The target was a nucleotide pyrophosphohydrolase from the Parcubacteria group.

Target sequence: MEVEDLSKLARDIKIAYDELHREEDKEVWRAKDYAQGFIGDVGDLNKWILNYSKKPTKELHKKICHELADCMWSILVIAHELNINMEREFLINLEYLKQKYRESSKKH

Starting minibinder: SEEESLKRQIVANLRVVIQLYARLDAILRNHPDTDPEAVAEFDEIQDQIDALMQRVVSLVLQLRAVRARQ

Predicted complex (target, then binder):
């Protein structure tokens, strides 16, 4: 499944959440709300990774897998909300990082 | 209609998912990581969320197929 396919799936699930919020007379979530949730997800991920580094268990690994998935969902939904092609932006940034690494290595 | 039925099922499953996440948050606030009963409850709820979300994904794909036939 391509990154674009995952983005479309995240969008469709977000639309279903929007419908649920409207049924409950609540405001739908915007990019700012998902960004706030993402901060919490990153905090939980950090906690589980720190614990895993002290004692790597299957239970902690499973929690990390779930939290990484939550983080990715937040990223994909935020990107959708802001009309950002996440696959394209990710690849552009990877190329930028490769250039910086090569330049830094030349300065040794 | 098939489309409306699928939408209702998706929303119904997401409502339960939201409730289960609230229970996970409560466990994290009220129990230390070393409490075996709290750890087991957390893992069981996480498994329930996983199953519900797999069903939601299946329903979303079915909804796309219904819309494509129209």
């Amino acid at each position: 499944m391509e990154v674009e396919d995952l983005s479309k799936l995240a969008r469709d699930i977000k639309i279903a959440y929007d419908e649920l919020h409207r049924e409950e007379d609540k405001e739908v979530w915007r990019a700012k709300d998902y960004a706030q949730g993402f901060i919490g997800d990153v905090g939980d991920l950090n906690k589980w990774i720190l614990n895993y580094s002290k004692k790597p268990t299957k239970e902690l690994h499973k929690k990390i897998c779930h939290e990484l998935a939550d983080c990715m969902w937040s990223i994909l939904v935020i990107a959708h909300e802001l009309n950002i092609n996440m696959e394209r932006e990710f690849l552009i940034n990877l190329e930028y990082l490769k250039q910086k690494y090569r330049e830094s290595s030349k300065k040794h | 209609s098939e489309e409306e039925s699928l939408k209702r099922q998706i929303v119904a499953n997401l409502r339960v998912v939201i409730q289960l996440y609230a229970r996970l948050d409560a466990i994290l606030r009220n129990h230390p990581d070393t409490d075996p009963e709290a750890v087991a409850e957390f893992d069981e709820i996480q498994d329930q969320i996983d199953a519900l979300m797999q069903r939601v994904v299946s329903l979303v794909l079915q909804l796309r197929a219904v819309r494509a036939r129209q």

Every structure and binding outcome here was computed, and none was measured.

R15L versus the starting design, in predicted binding: a large advantage to the starting design, which remained the incumbent. On the binder's first helix, R15 had rested against target L20 and formed salt bridges with target E23 and E24. Leucine cannot pair with those acids, which may be why the variant could not be placed reliably on the target.

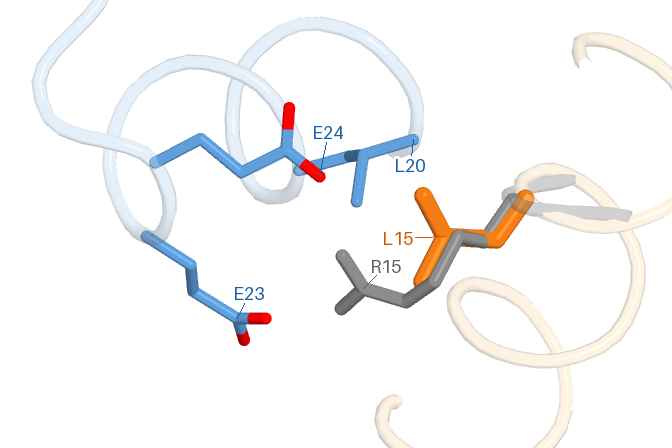
R15L laid onto the earlier design's pose, with the old side chain gray, the new one orange, and target L20, E23 and E24 blue. In every panel, a dashed line is a polar contact in that particular model; the text counts only contacts that most of the models share.

The L14Y variant was predicted to be a much weaker binder than the incumbent. Binder L14, also on the first helix, had nestled against target A16 and Y17. With tyrosine, no convincing complex emerged, suggesting that this spot had little room for a larger ring with a polar tip.

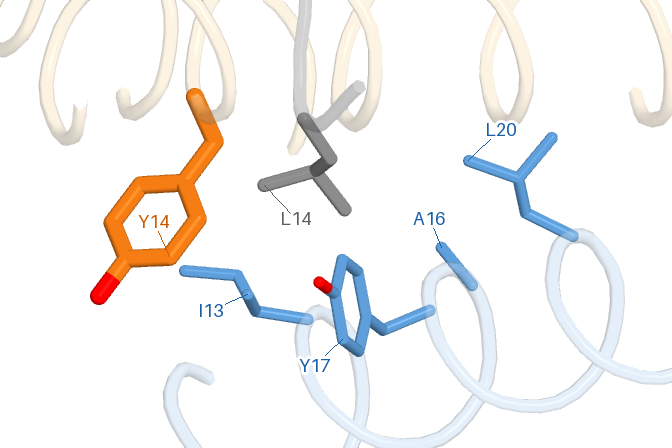
L14Y beside target I13, A16, Y17 and L20.

I18E+R64W, when placed in the incumbent, shifted modelled binding favorably, and both replacements were carried forward. On the first helix, binder E18 kept isoleucine's contacts with target Y17 and L20 and added a hydrogen bond to H21, although it sat near the target's similarly charged E24.

On the second helix, binder R64 had touched target K8, hydrogen-bonded to its backbone and formed a salt bridge with D12. Tryptophan instead lay against target K8 and L9 and hydrogen-bonded to D12, while binder R67 took over the salt bridge. Binder V11 also reached target A16. Either replacement could have driven the gain.

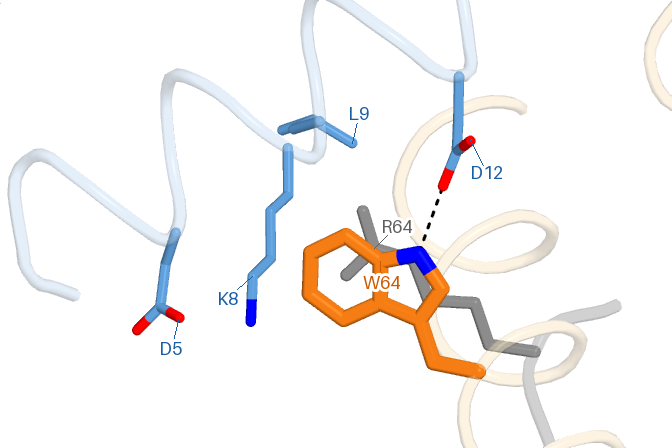
R64W with target D5, K8, L9 and D12.

E18L versus the incumbent, in computed binding: a tie, so E18 stayed. Leucine still touched target Y17 and L20, but gave up the hydrogen bond to H21, and binder R15 lost its bridge to target E24. Relief from charge repulsion may have offset those losses. The tie also hinted that W64 had mattered more in the preceding pair.

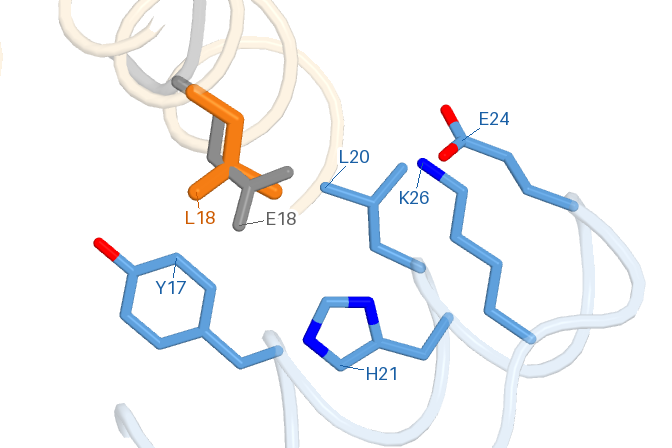
E18L among target Y17, L20, H21, E24 and K26.

The E18K+V60S variant came out as a far weaker predicted binder, with no dependable placement on the target. Lysine reversed the charge facing target H21 and E24, while serine removed a second-helix valine that had leaned on target L9 and D12. Losing that hydrophobic contact was a plausible cause, but the two effects could not be separated.

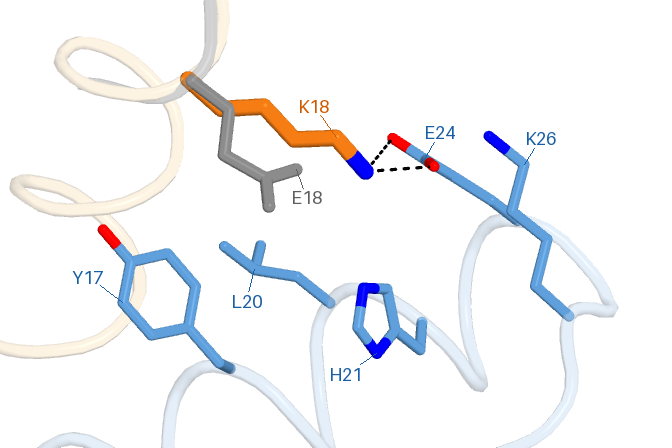
E18K among target Y17, L20, H21, E24 and K26.

V60K, introduced alone, shifted predicted binding sharply for the worse. Again the complex was too uncertain to show new contacts. A long, charged side chain probably made a poor substitute for the compact valine beside the target's nonpolar L9, even with its acidic D12 nearby.

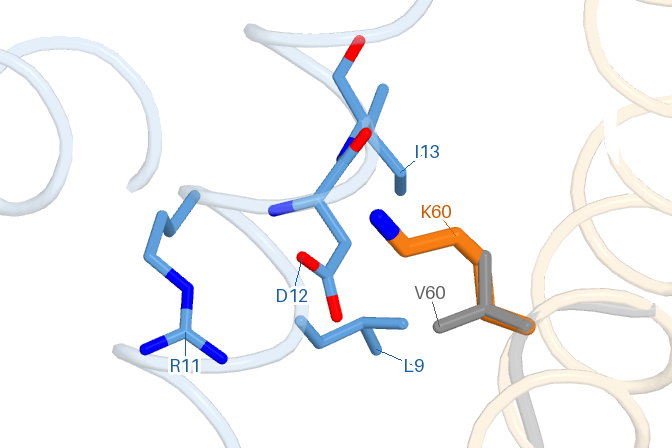
V60K laid onto the earlier design's pose, with target L9, R11, D12 and I13.

F42Y+Q46L versus the incumbent, in predicted binding: advantage to the variant, which became the new incumbent. Both sites lay on the binder's second helix. F42 had lacked a steady partner, whereas tyrosine met target K63. Binder Q46 had touched only target H66, whereas leucine also reached K62 and K63. Lysines have long hydrocarbon stems, and covering them may have helped, though neither replacement was tried alone.

Elsewhere, binder Y21 gained a hydrogen bond to target D70, binder D33 paired with target K47, and binder V39 met target E59. The bridge from binder R67 to target D12 dropped out.

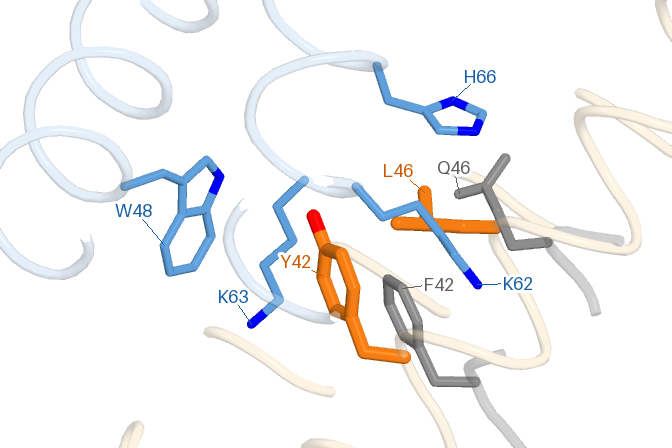
F42Y+Q46L with target W48, K62, K63 and H66.

The L24K variant was a stronger binder than the incumbent in the predictions, and took its place. Binder L24, on the first helix, had made no consistent contact, but lysine formed salt bridges with target D44 and E67, a likely source of the gain. Binder Y21 also settled against target H66 and D70 and hydrogen-bonded to H66, while some contacts with target L20 and E59 disappeared.

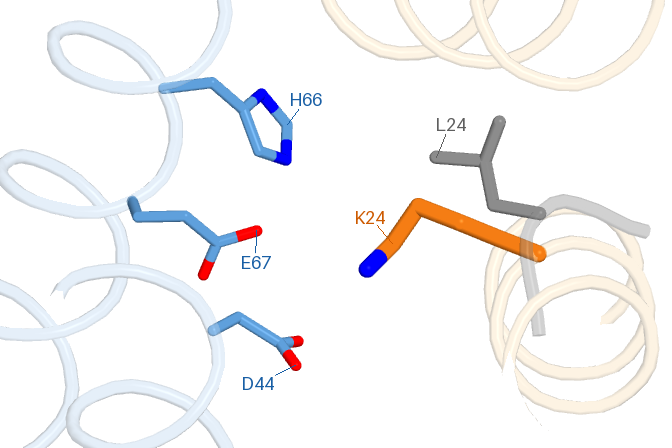
L24K with target D44, H66 and E67.

W64S+R67Y, when placed in the incumbent, shifted computed binding unfavorably. Serine only grazed target D12, where tryptophan had hydrogen-bonded to it and covered K8 and L9. Binder R67 had regained its bridge to target D12 in the incumbent, and tyrosine found no lasting partner. Binder D50 also lost its hydrogen bond to target H66. Both replacements removed contacts, so either could have been responsible.

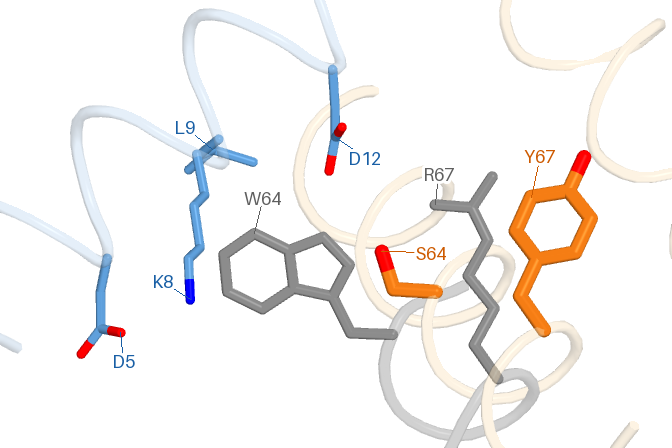
W64S+R67Y with target D5, K8, L9 and D12.

Y21R+V57W versus the incumbent, in modelled binding: advantage to the incumbent. On the first helix, binder Y21 had lain against target H66 and D70 and hydrogen-bonded to both, while arginine offered only a salt bridge to D70. On the second helix, tryptophan touched target L9 just as valine had. Binder E18 also switched its hydrogen bond from target H21 to Y17. The lost ring, the added bulk or both may have hurt.

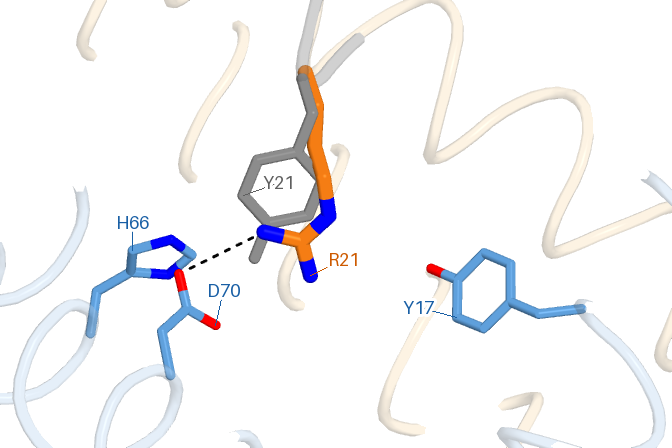
Y21R with target Y17, H66 and D70.

The V60I variant was about level with the incumbent in predicted binding, so valine stayed. Isoleucine reached target D12 and I13 as well as L9, but binder V56 lost its own contact with target I13. The site appeared to accept a slightly larger hydrophobic side chain without rewarding it.

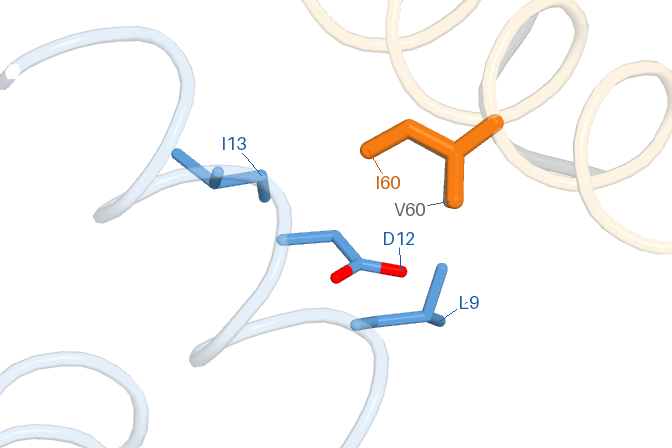
V60I with target L9, D12 and I13.

I10K, when placed in the incumbent, caused a large drop in predicted binding. Binder I10, on the first helix, had only brushed target A16, and lysine made fuller contact with it. The contacts did not explain the drop, although holding a charge against a nonpolar surface can be costly.

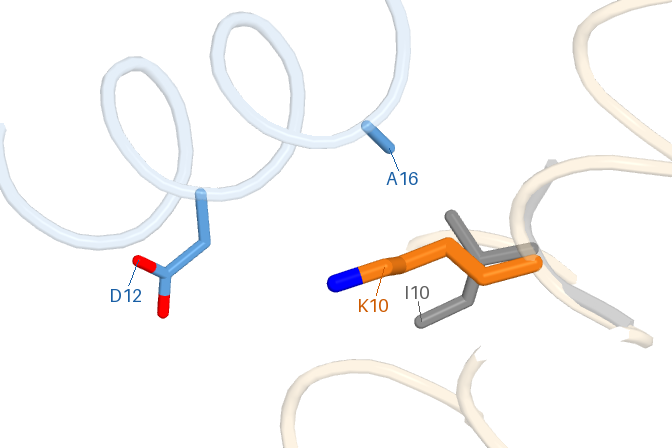
I10K with target D12 and A16.

K24M versus the incumbent, in computed binding: a large advantage to the incumbent. Methionine lost the salt bridges to target D44 and E67 and made no steady contact of its own. Binder Y21 also stopped resting on target D70, and binder Y42 left target W48. With both leucine and methionine trailing lysine here, positive charge seemed to be what counted.

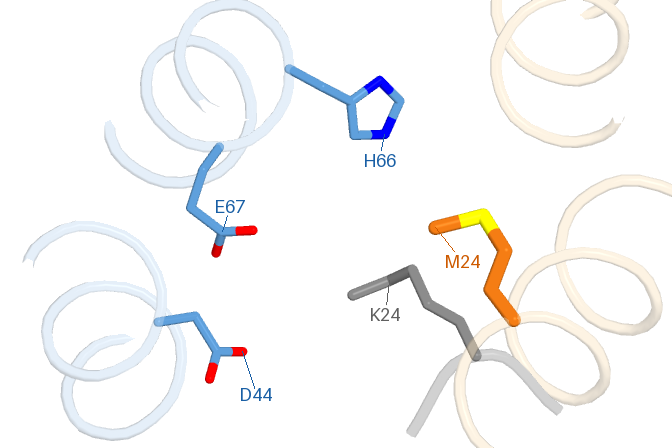
K24M with target D44, H66 and E67.

The L46F+V57P variant was predicted to bind far more weakly than the incumbent. Phenylalanine kept leucine's contacts with target K63 and H66 and added K62, and proline still touched target L9. However, binder Y21 no longer lay against target H66 and D70, and binder L28 lost target W48. Proline may have disrupted the second helix, or phenylalanine may have crowded its neighbors.

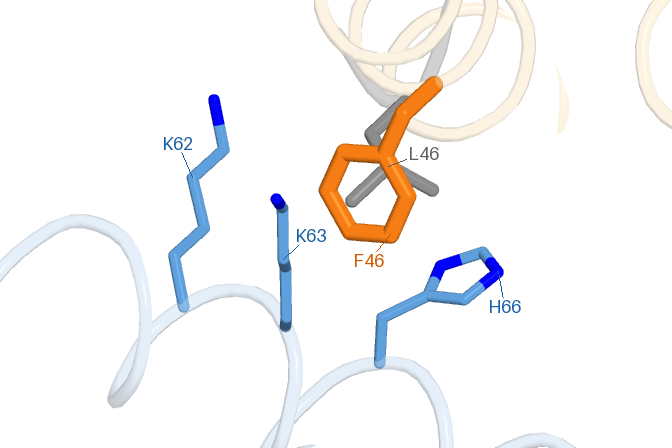
L46F with target K62, K63 and H66.

L46W, on its own, shifted modelled binding unfavorably. Tryptophan kept target H66 but lost K63. Binder Y21 lost its hold on target H66, and binder K24 its bridge to target D44. A bulky ring probably competed with Y21 for space that leucine had shared comfortably.

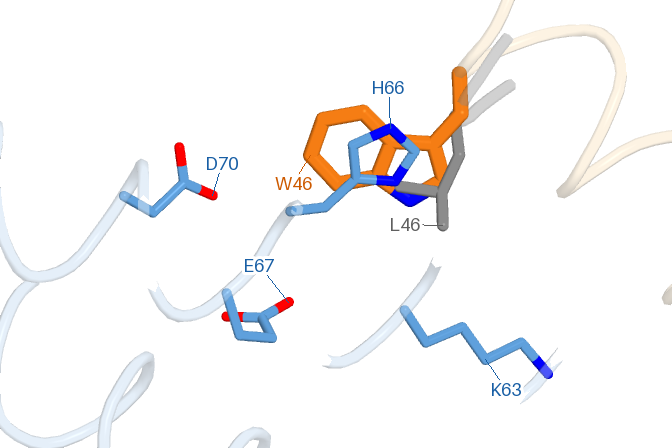
L46W with target K63, H66, E67 and D70.

N13A+E44R versus the incumbent, in predicted binding: a tie, and neither replacement was kept. These binder positions, one on each helix, had no regular contact with the target before or after. Binder K24 lost its bridge to target D44 here too, suggesting that this particular bridge was dispensable.

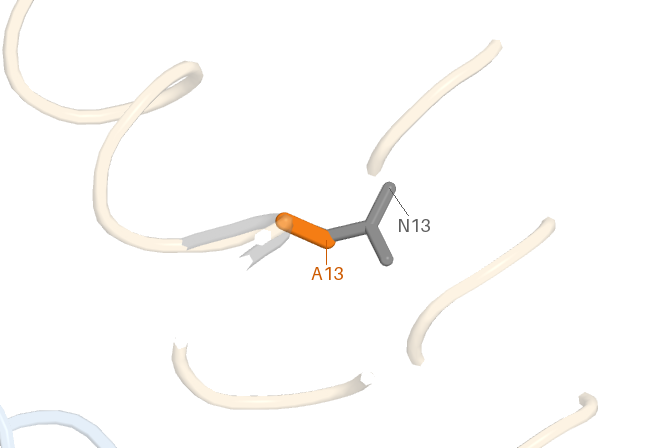
N13A, with no target residue close enough to be drawn.

The V11R variant was essentially no different from the incumbent in computed binding, and was not adopted. On the first helix, valine had touched target A16, E19 and L20. Arginine gave up target A16, stayed against L20 and formed salt bridges with E19 and E23, while binder K24 again lost target D44. Exposed salt bridges compete with water, which may explain the lack of gain.

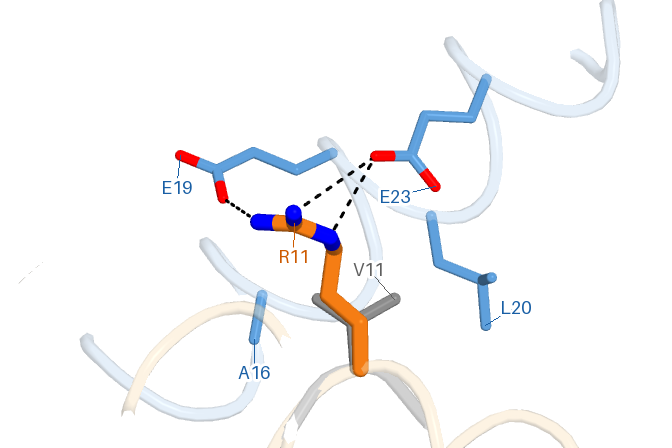
V11R with target A16, E19, L20 and E23.

Q19R, when placed in the incumbent, left predicted binding about where it was, so glutamine stayed. Neither side chain engaged the target from this first-helix position, and the added charge presumably had nothing to work with.

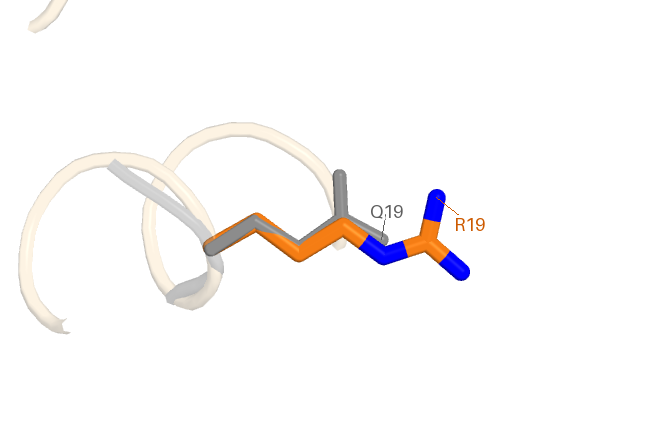
Q19R, with no target residue near enough to be shown.

The best design overall carried I18E+L24K+F42Y+Q46L+R64W. It was predicted to bind far better than the start, with a confidently modelled interface.

Final sequence: SEEESLKRQIVANLRVVEQLYARKDAILRNHPDTDPEAVAEYDEILDQIDALMQRVVSLVLQLWAVRARQ

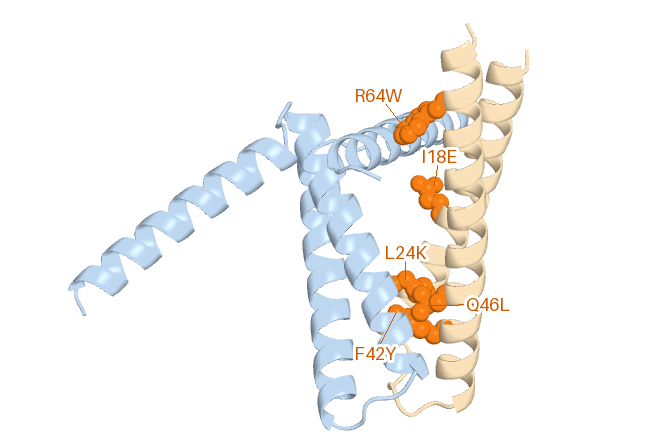
The whole final complex, with the target pale blue, the binder pale orange and the side chains that differ from the start as orange spheres.

Against this target, the predictions favor modest hydrophobic side chains along the stripe formed by its L9, I13, A16, Y17 and L20. Binder V11, L14, M53, V56, V57 and V60 covered that surface, with leucine preferred over tyrosine at 14 and either valine or isoleucine suiting 60. At the end of the stripe, they favor binder W64 and R67 together, facing target K8, L9 and D12.

They also favor positive charge at two particular binder sites: R15 opposite target E23 and E24, and K24 opposite target D44 and E67. Around target K63, H66 and D70, the preferred arrangement combines binder Y21, Y42 and a medium-sized L46, although neither tyrosine was tested alone. Binder D33, D43 and D47 paired with target lysines and binder D50 with target H66, but these were never varied.

The predictions argue against neutralizing binder 15 or 24, putting lysine at 10 or 60, or forcing large rings into 14 or 46, and they cast suspicion on proline within the second helix. Binder positions 11 and 18 appear more forgiving, and replacements at 13, 19 and 44, which lacked target partners, brought no predicted benefit.